# Shaping a nanobody against a carboxymuconolactone decarboxylase family protein

The surface in question is a patch of helices and an adjoining loop on a carboxymuconolactone decarboxylase family protein from Sphingomonadaceae. It offers a nanobody a mixture of nonpolar, polar and charged side chains.

Target sequence: MTPEQREQYGRDWFQYTMTTPAPPSDSPYRQAGIANFVFGEMWSRPGLDMRTRRWITLACVGAADTVVPITAHVYAAMKSGDISYDEMMEFVVHFAVYSGWPKASIMEQVIRDQWARIEGEGGVVSLTKPAVPGE

Starting nanobody: QVQLVESGGGLVQPRGSLRLSCAASGFDINFYFVSWYRQAPGKEREMVSTIDGSGGRTNYSDSVKGRFTISRDNAKNTVYLHMNSLKPEDTAVYYCNAEYFWWSPWGQGTQVTVSS

Modelled complex:
């Protein structure tokens, strides 16, 4: 891939994974380190499916207790249809055992808020997996 | 186009009210951790209020607690700062900041002037 193809591929995988357009990238850290590497190279790996990667990621961001990643990944998991609302609520119960009630309460509230939003937007969407440039 | 625009500032009498708006285009502000800041002439910029991306958790500086309310309207892609019981010391340029992953855009600011 050319540098330009790699950047677009990373941004496309961000959108496929997060169900929102990638924010502008104005540094090597943001473009190469996050968009290209995290989304273009790691999320695109075939060794785990999207649903499995979402579960791992939800647990990690929830435990780190960072509002922006929690909201973004909760929305994406349900908006994509990869994980249902009911499954997310079962996840909260399990998550509470290992991360504690305060963090689980935040997670539950985010799930409820984001599901209400998804319903107001017309429900889940099915996005097309990005094609590898030149293939 | 990705941008964040404040509006609603103006000249107001003491004990008056204003509603500031922070409107997003090109992205969904509901994912963003949004902060209002203000900067009076000759002073450092200070945080006024915050609202998290889930829309549930808010925080206020001691100087505005009980007088200002931050809220969001997901349908309008907008965050508000409802300012009541305004005082001359609230005179400043008010800035909106939003944070999502690596991106943390700022608006250009809106002037609030409380006449003495």
């Amino acid at each position: 891939m050319t540098p330009e193809q790699r950047e677009q591929y990373g941004r496309d995988w961000f959108q496929y994974t997060m169900t929102t357009p990638a924010p502008p990238s104005d540094s090597p850290y943001r473009q190469a380190g996050i968009a290209n590497f995290v989304f273009g190279e790691m999320w695109s790996r075939p060794g785990l499916d999207m649903r499995t990667r979402r579960w791992i990621t939800l647990a990690c961001v929830g435990a780190a207790d960072t509002v922006v990643p929690i909201t973004a990944h909760v929305y994406a998991a349900m908006k994509s249809g990869d994980i249902s609302y009911d499954e997310m609520m079962e996840f909260v119960v399990h998550f509470a055992v290992y991360s504690g009630w305060p963090k689980a309460s935040i997670m539950e509230q985010v799930i409820r808020d984001q599901w209400a939003r998804i319903e107001g937007e017309g429900g889940v969407v099915s996005l097309t997996k990005p094609a590898v440039p030149g293939e | 186009q990705v941008q964040l625009v404040e509006s609603g500032g103006g000249l107001v009498q003491p004990r008056g009210s204003l509603r500031l708006s922070c409107a997003a285009s090109g992205f969904d502000i509901n994912f963003y951790f949004v902060s209002w800041y203000r900067q009076a002439p000759g002073k450092e910029r200070e945080m006024v209020s915050t609202i998290d991306g889930s829309g549930g958790r808010t925080n206020y500086s001691d100087s505005v607690k009980g007088r200002f309310t931050i809220s969001r309207d997901n349908a309008k892609n907008t965050v508000y700062l409802h300012m009541n019981s305004l005082k001359p010391e609230d005179t400043a340029v008010y800035y909106c900041n939003a944070e999502y992953f690596w991106w943390s855009p700022w608006g250009q600011g809106t002037q609030v002037t409380v006449s003495s």

Residues are numbered sequentially along each chain, not by an antibody scheme. Every structure and outcome here is a computed prediction, not a laboratory measurement.

## Trial 1

The first mutation puts histidine in place of Ser54, in the binder's CDR2 loop. The starting design has no reliable placement on the target, so the serine's partners are unknown. The modelled interface is essentially unchanged. Placement stays uncertain, and the starting design is kept.

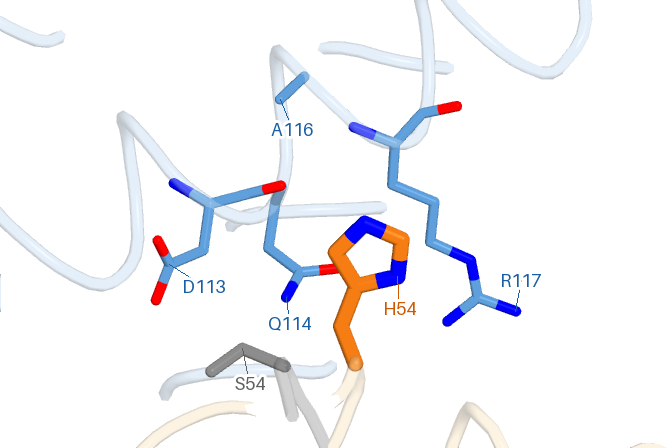
Histidine in place of Ser54 near target Asp113, Gln114 and Arg117, with the old side chain gray, the new one orange and target residues blue. Here and below, any dashes link polar atoms that lie close in one sampled model; the text goes by what most predictions agree on, which may be fewer bonds.

## Trial 2

The binder receives aspartate in place of Asn30 and methionine in place of Phe31, both in CDR1, and aspartate in place of Trp103 in CDR3. None has established contacts. The variant underperforms in silico and is dropped. With its position still unresolved, no single mutation can be blamed.

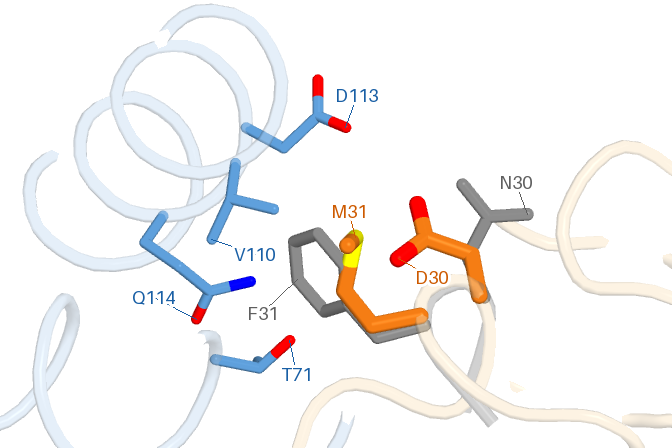
Aspartate in place of Asn30 and methionine in place of Phe31, with target Thr71, Val110, Asp113 and Gln114.

## Trial 3

Next comes glutamate in place of Trp102, a CDR3 residue with no known partners yet. The modelled interface deteriorates, and tryptophan stays. Losing a broad aromatic surface may be the cost, though neither design is placed securely enough to tell.

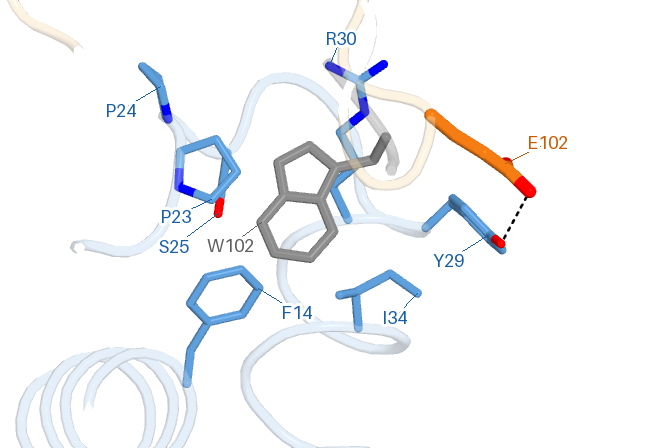
Glutamate in place of Trp102, with target Phe14, Pro23, Pro24, Arg30 and Ile34.

## Trial 4

Tryptophan in place of Tyr32 enlarges a CDR1 ring whose contacts are likewise undefined. This variant underperforms in silico and is set aside. No dependable contacts emerge to explain why.

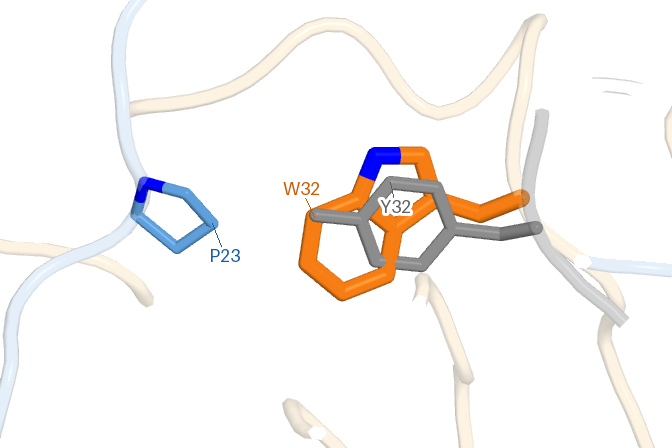
Tryptophan in place of Tyr32, with target Pro23.

## Trial 5

Methionine in place of Phe31 returns, now with aspartate in place of Gly53 in CDR2. Neither old residue has an assignable partner. The modelled interface improves greatly, making this the best design so far.

The binder now has a well-defined position. Its Met31 rests against target Thr20 and Tyr75, while its Asp53 forms a hydrogen bond with target Gln114 and a salt bridge with target Arg117. A flexible nonpolar chain and a complementary charge plausibly anchor it, but their shares cannot be separated.

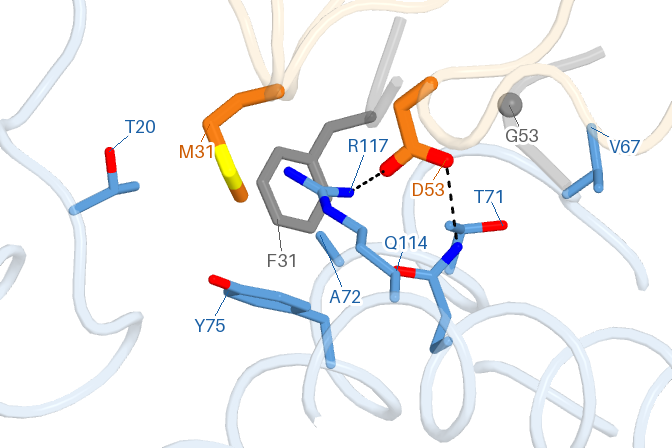
Methionine in place of Phe31 and aspartate in place of Gly53, with target Thr20, Tyr75, Gln114 and Arg117.

## Trial 6

This trial combines glycine in place of Asn30, isoleucine in place of Phe33 and tryptophan in place of Phe101. The backbone of Asn30 hydrogen-bonds to target Arg117, and Phe33 covers target Val67, Val68 and Thr71. In CDR3, Phe101 nestles among target Phe14, Met18, Phe39, Ala72 and His73.

The modelled interface deteriorates sharply, and the variant is discarded. Its placement becomes uncertain, perhaps because reshaping both aromatic side chains spoils the fit or because glycine loosens the loop.

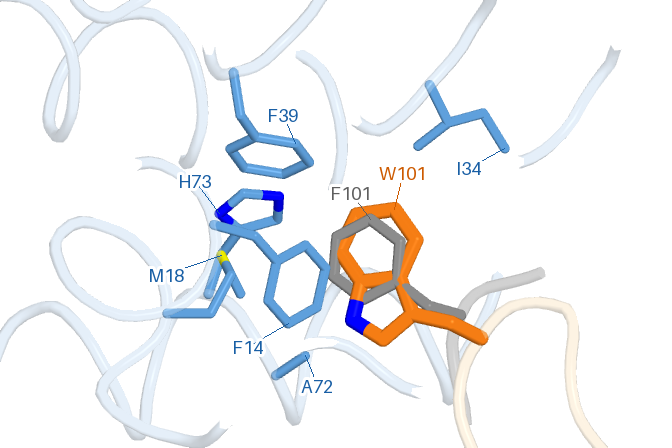
Tryptophan in place of Phe101, with target Phe14, Met18, Phe39, Ala72 and His73.

## Trial 7

The mutations are methionine in place of Val34, leucine in place of Phe101 and phenylalanine in place of Trp103. Val34 has no persistent partner, Phe101 occupies the pocket around target Phe14, and Trp103 lies against target Pro23 and Pro24. The variant performs about equally in silico and is not adopted.

Met34 also lacks a steady partner, Phe103 keeps both prolines, and Leu101 retains only target Phe14 and Ala72. Binder Val2 loses target Pro24, and binder Trp102 loses target Ala22. These losses do not explain the level result.

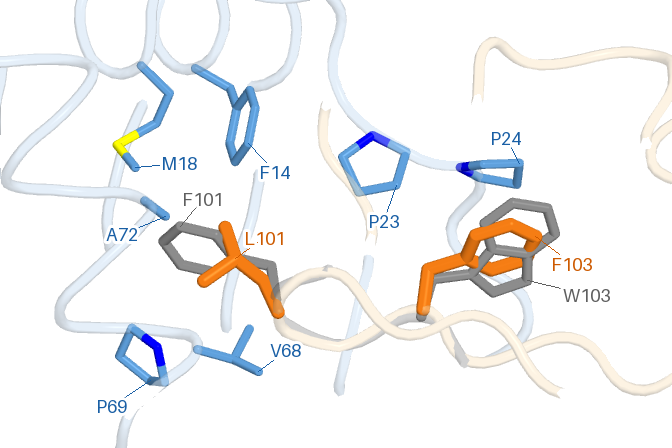
Leucine in place of Phe101 and phenylalanine in place of Trp103, with target Phe14, Pro23, Pro24 and Ala72.

## Trial 8

Phenylalanine in place of Ile29 accompanies alanine in place of Glu99. Ile29, in CDR1, makes no lasting target contact, while Glu99, in CDR3, touches target Val68. The modelled interface holds level, so neither mutation is kept.

Neither new residue engages the target steadily. Binder Asp28 gains a hydrogen bond to target Thr20, and binder Val2 loses target Pro24, so small gains and losses may cancel.

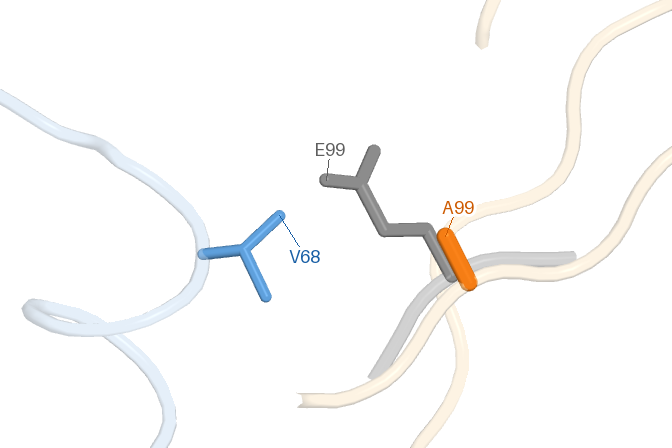
Alanine in place of Glu99, with target Val68.

## Trial 9

The binder takes glutamate in place of Asn30, valine in place of Phe33 and glutamate in place of Asp53. Asn30 and Asp53 both engage target Arg117, Asp53 also bonds to target Gln114, and Phe33 covers target Val67, Val68 and Thr71.

The variant underperforms badly in silico and is rejected. It has no reliable placement. Valine may leave the nonpolar patch uncovered, or the longer acids may misalign the polar contacts.

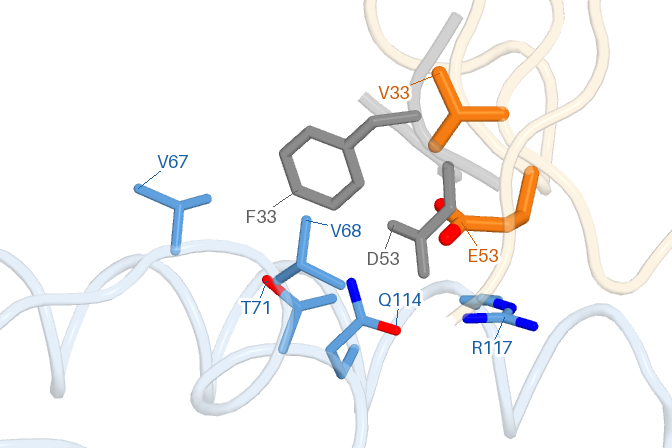
Valine in place of Phe33 and glutamate in place of Asp53, with target Val67, Val68, Thr71, Gln114 and Arg117.

## Trial 10

Aspartate in place of Asn30 is now tested alone, at the position whose backbone bonds to target Arg117. The modelled interface neither improves nor deteriorates appreciably, and asparagine remains. Asp30 keeps the bond and adds a salt bridge to the same arginine, but it also approaches target Glu121. Repulsion there may offset the attraction.

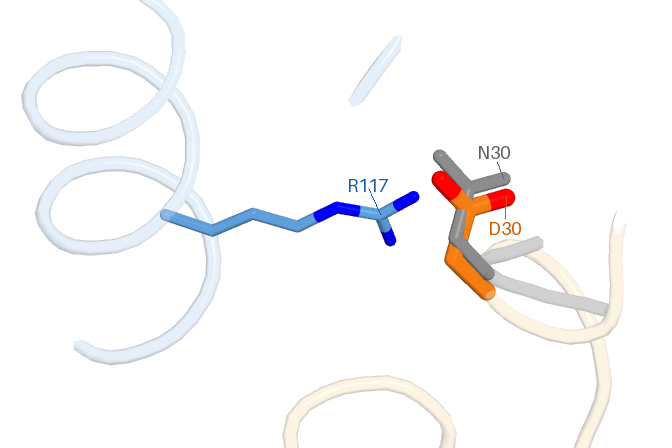
Aspartate in place of Asn30, with target Arg117.

## Trial 11

Glutamate in place of Tyr32 alters a binder residue that only grazes target Pro23. The modelled interface deteriorates severely, so tyrosine stays. The binder loses its defined position, which so light a contact does not explain. Since tryptophan also fared poorly here, tyrosine may help shape the binder's own loops.

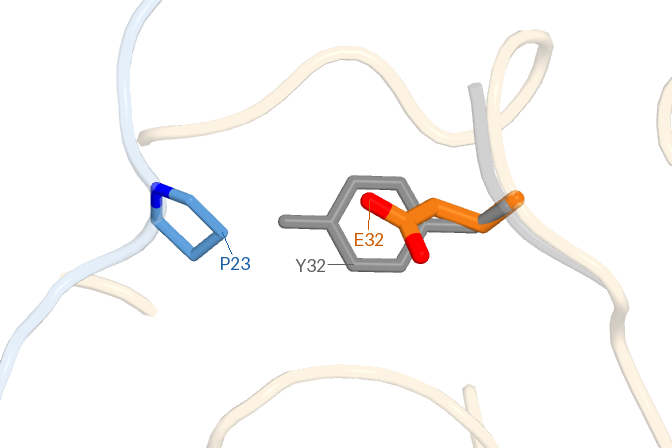
Glutamate in place of Tyr32, with target Pro23.

## Trial 12

Tyrosine in place of Phe101 adds a hydroxyl to the ring lying among target Phe14, Met18, Phe39, Ala72 and His73. The variant outperforms in silico and becomes the best design so far.

Tyr101 gives up target Ala72, keeps the other neighbours and forms a hydrogen bond with target His73. The gain likely comes from satisfying a polar group in a largely hydrophobic pocket while preserving the ring.

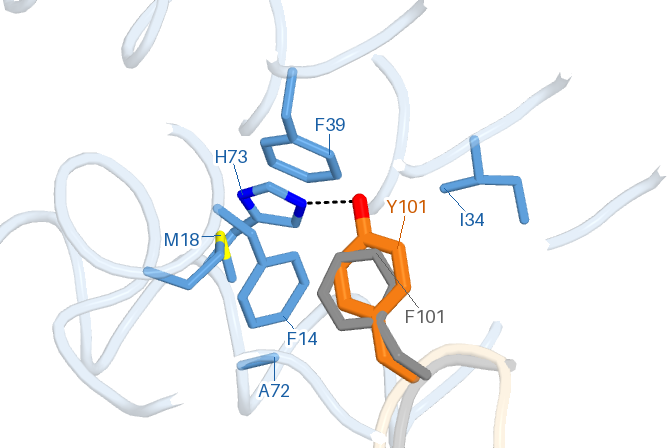
Tyrosine in place of Phe101, with target Phe14, Met18, Phe39 and His73.

## Trial 13

Here the binder carries phenylalanine in place of Tyr32, lysine in place of Phe33 and leucine in place of Tyr100. Tyr32 brushes target Pro23, and Phe33 covers target Val67, Val68 and Thr71. Tyr100, in CDR3, meets target Phe14, Thr20, Pro23 and Ala72.

The modelled interface deteriorates drastically, and all three mutations are dropped. No trustworthy placement survives. A charge against the valines is a plausible cause, as is the loss of the ring at binder position 100.

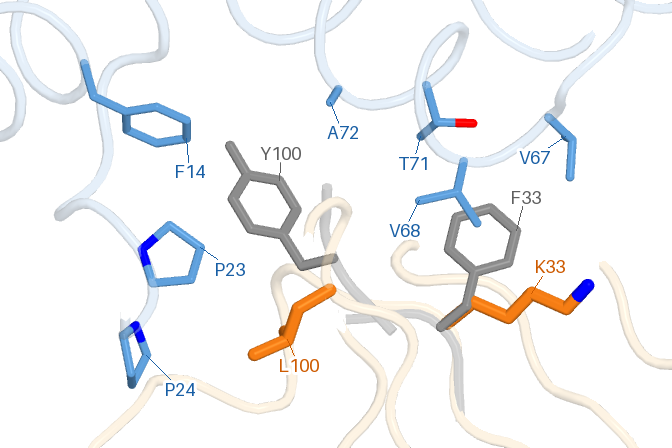
Lysine in place of Phe33 and leucine in place of Tyr100, with target Phe14, Pro23, Val67, Val68 and Ala72.

## Trial 14

Serine in place of Gly56 and glutamine in place of Arg57, both in CDR2, join tyrosine in place of Trp103. Gly56 has no steady partner, Arg57 skims target Ile106, Gln109 and Asp113, and Trp103 lies against target Pro23 and Pro24. The modelled interface improves, and all three mutations enter the best design so far.

Ser56 now touches target Asp113, Gln57 hydrogen-bonds to it, and Tyr103 keeps both prolines. Closer engagement of that aspartate may explain the gain, although no mutation is isolated.

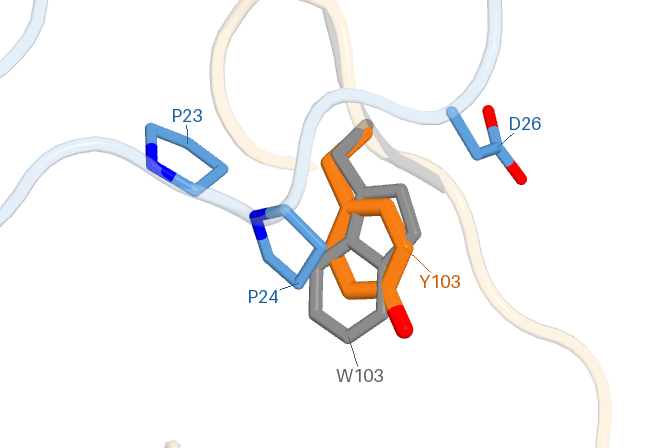
Tyrosine in place of Trp103, with target Pro23, Pro24 and Asp26.

## Trial 15

Serine in place of Gln57 shortens the binder side chain that bonds to target Asp113. The variant underperforms in silico, and glutamine is retained. Ser57 makes no steady target contact, probably because its hydroxyl cannot reach far enough.

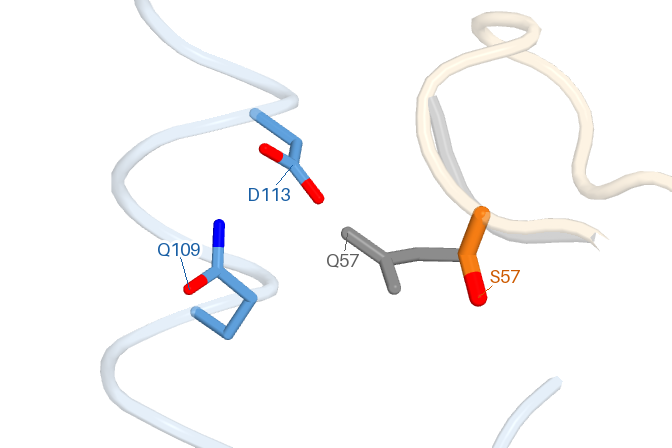
Serine in place of Gln57, with target Gln109 and Asp113.

## Trial 16

Alanine in place of Gln57 changes the same partner of target Asp113. The modelled interface deteriorates, so glutamine again stays. Ala57 also fails to hold a contact. Together, the serine and alanine variants suggest that this position needs both length and a hydrogen-bond donor.

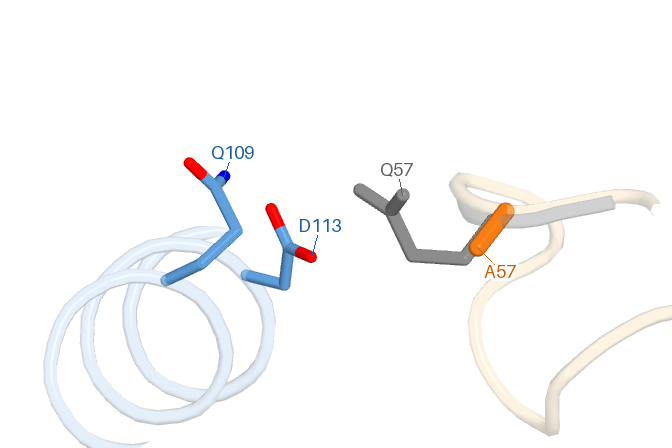
Alanine in place of Gln57, with target Gln109 and Asp113.

## Trial 17

This trial unites aspartate in place of Asn30, alanine in place of Glu99 and leucine in place of Tyr101. Asn30 bonds through its backbone to target Arg117, Glu99 touches target Val68, and Tyr101 fills the pocket and bonds to target His73.

The variant underperforms by a wide margin in silico and is discarded. Its placement is uncertain. Each new residue appeared earlier in a variant that held level, so the costs may compound, and leucine now forfeits a hydrogen bond as well as a ring.

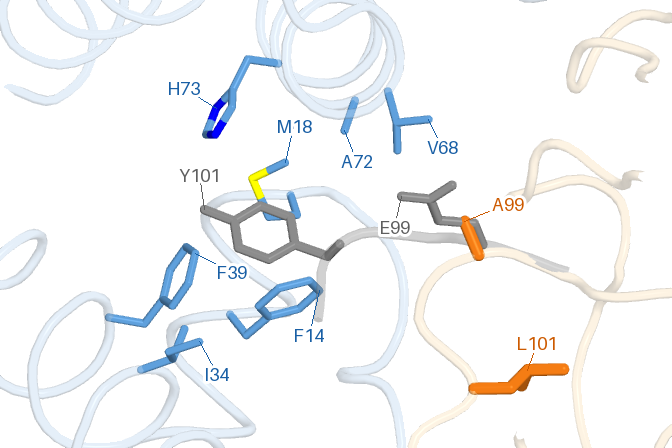
Alanine in place of Glu99 and leucine in place of Tyr101, with target Phe14, Met18, Phe39, Val68 and His73.

## The resulting design

The best design overall comes from trial 14 and carries Met31, Asp53, Ser56, Gln57, Tyr101 and Tyr103. It far outperforms the start in silico, and its interface is predicted with confidence.

Final sequence: QVQLVESGGGLVQPRGSLRLSCAASGFDINMYFVSWYRQAPGKEREMVSTIDDSGSQTNYSDSVKGRFTISRDNAKNTVYLHMNSLKPEDTAVYYCNAEYYWYSPWGQGTQVTVSS

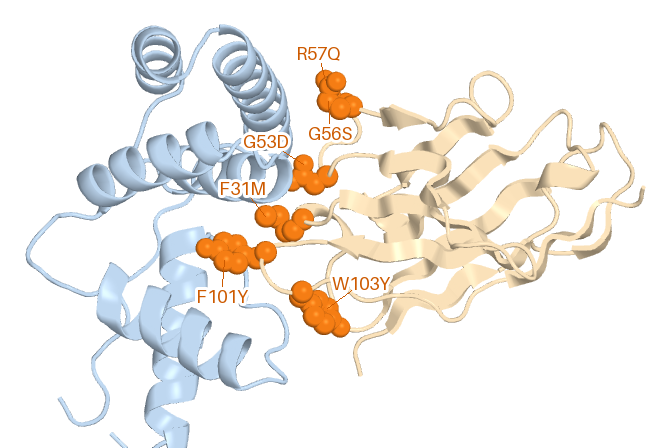
The whole final complex, with the target pale blue, the binder pale orange and side chains that differ from the start as orange spheres.

## What this target wants from a binder

The predictions favor an aromatic CDR3. Binder Tyr100 and Tyr101 gather around target Phe14, with Tyr101 also bonding to target His73. Binder Trp102 spans target Phe14, Ala22, Pro23, Arg30, Ile34 and Ala35, and hydrogen-bonds to target Pro24 and Arg30. Several aromatic rings at binder position 103 can cover the target's prolines.

In CDR1, the modelled interface favors keeping Met31 against target Thr20 and Tyr75, Phe33 over target Val67 and Val68, and tyrosine at position 32. In CDR2, it favors aspartate at 53 for target Gln114 and Arg117, and a long donor such as glutamine at 57 for target Asp113.

The predictions argue against glutamate at binder positions 32 or 102, short side chains at 57, and stacking mutations merely because each seemed harmless before. Replacing binder Phe33 also looks risky, although it was only ever changed alongside other residues.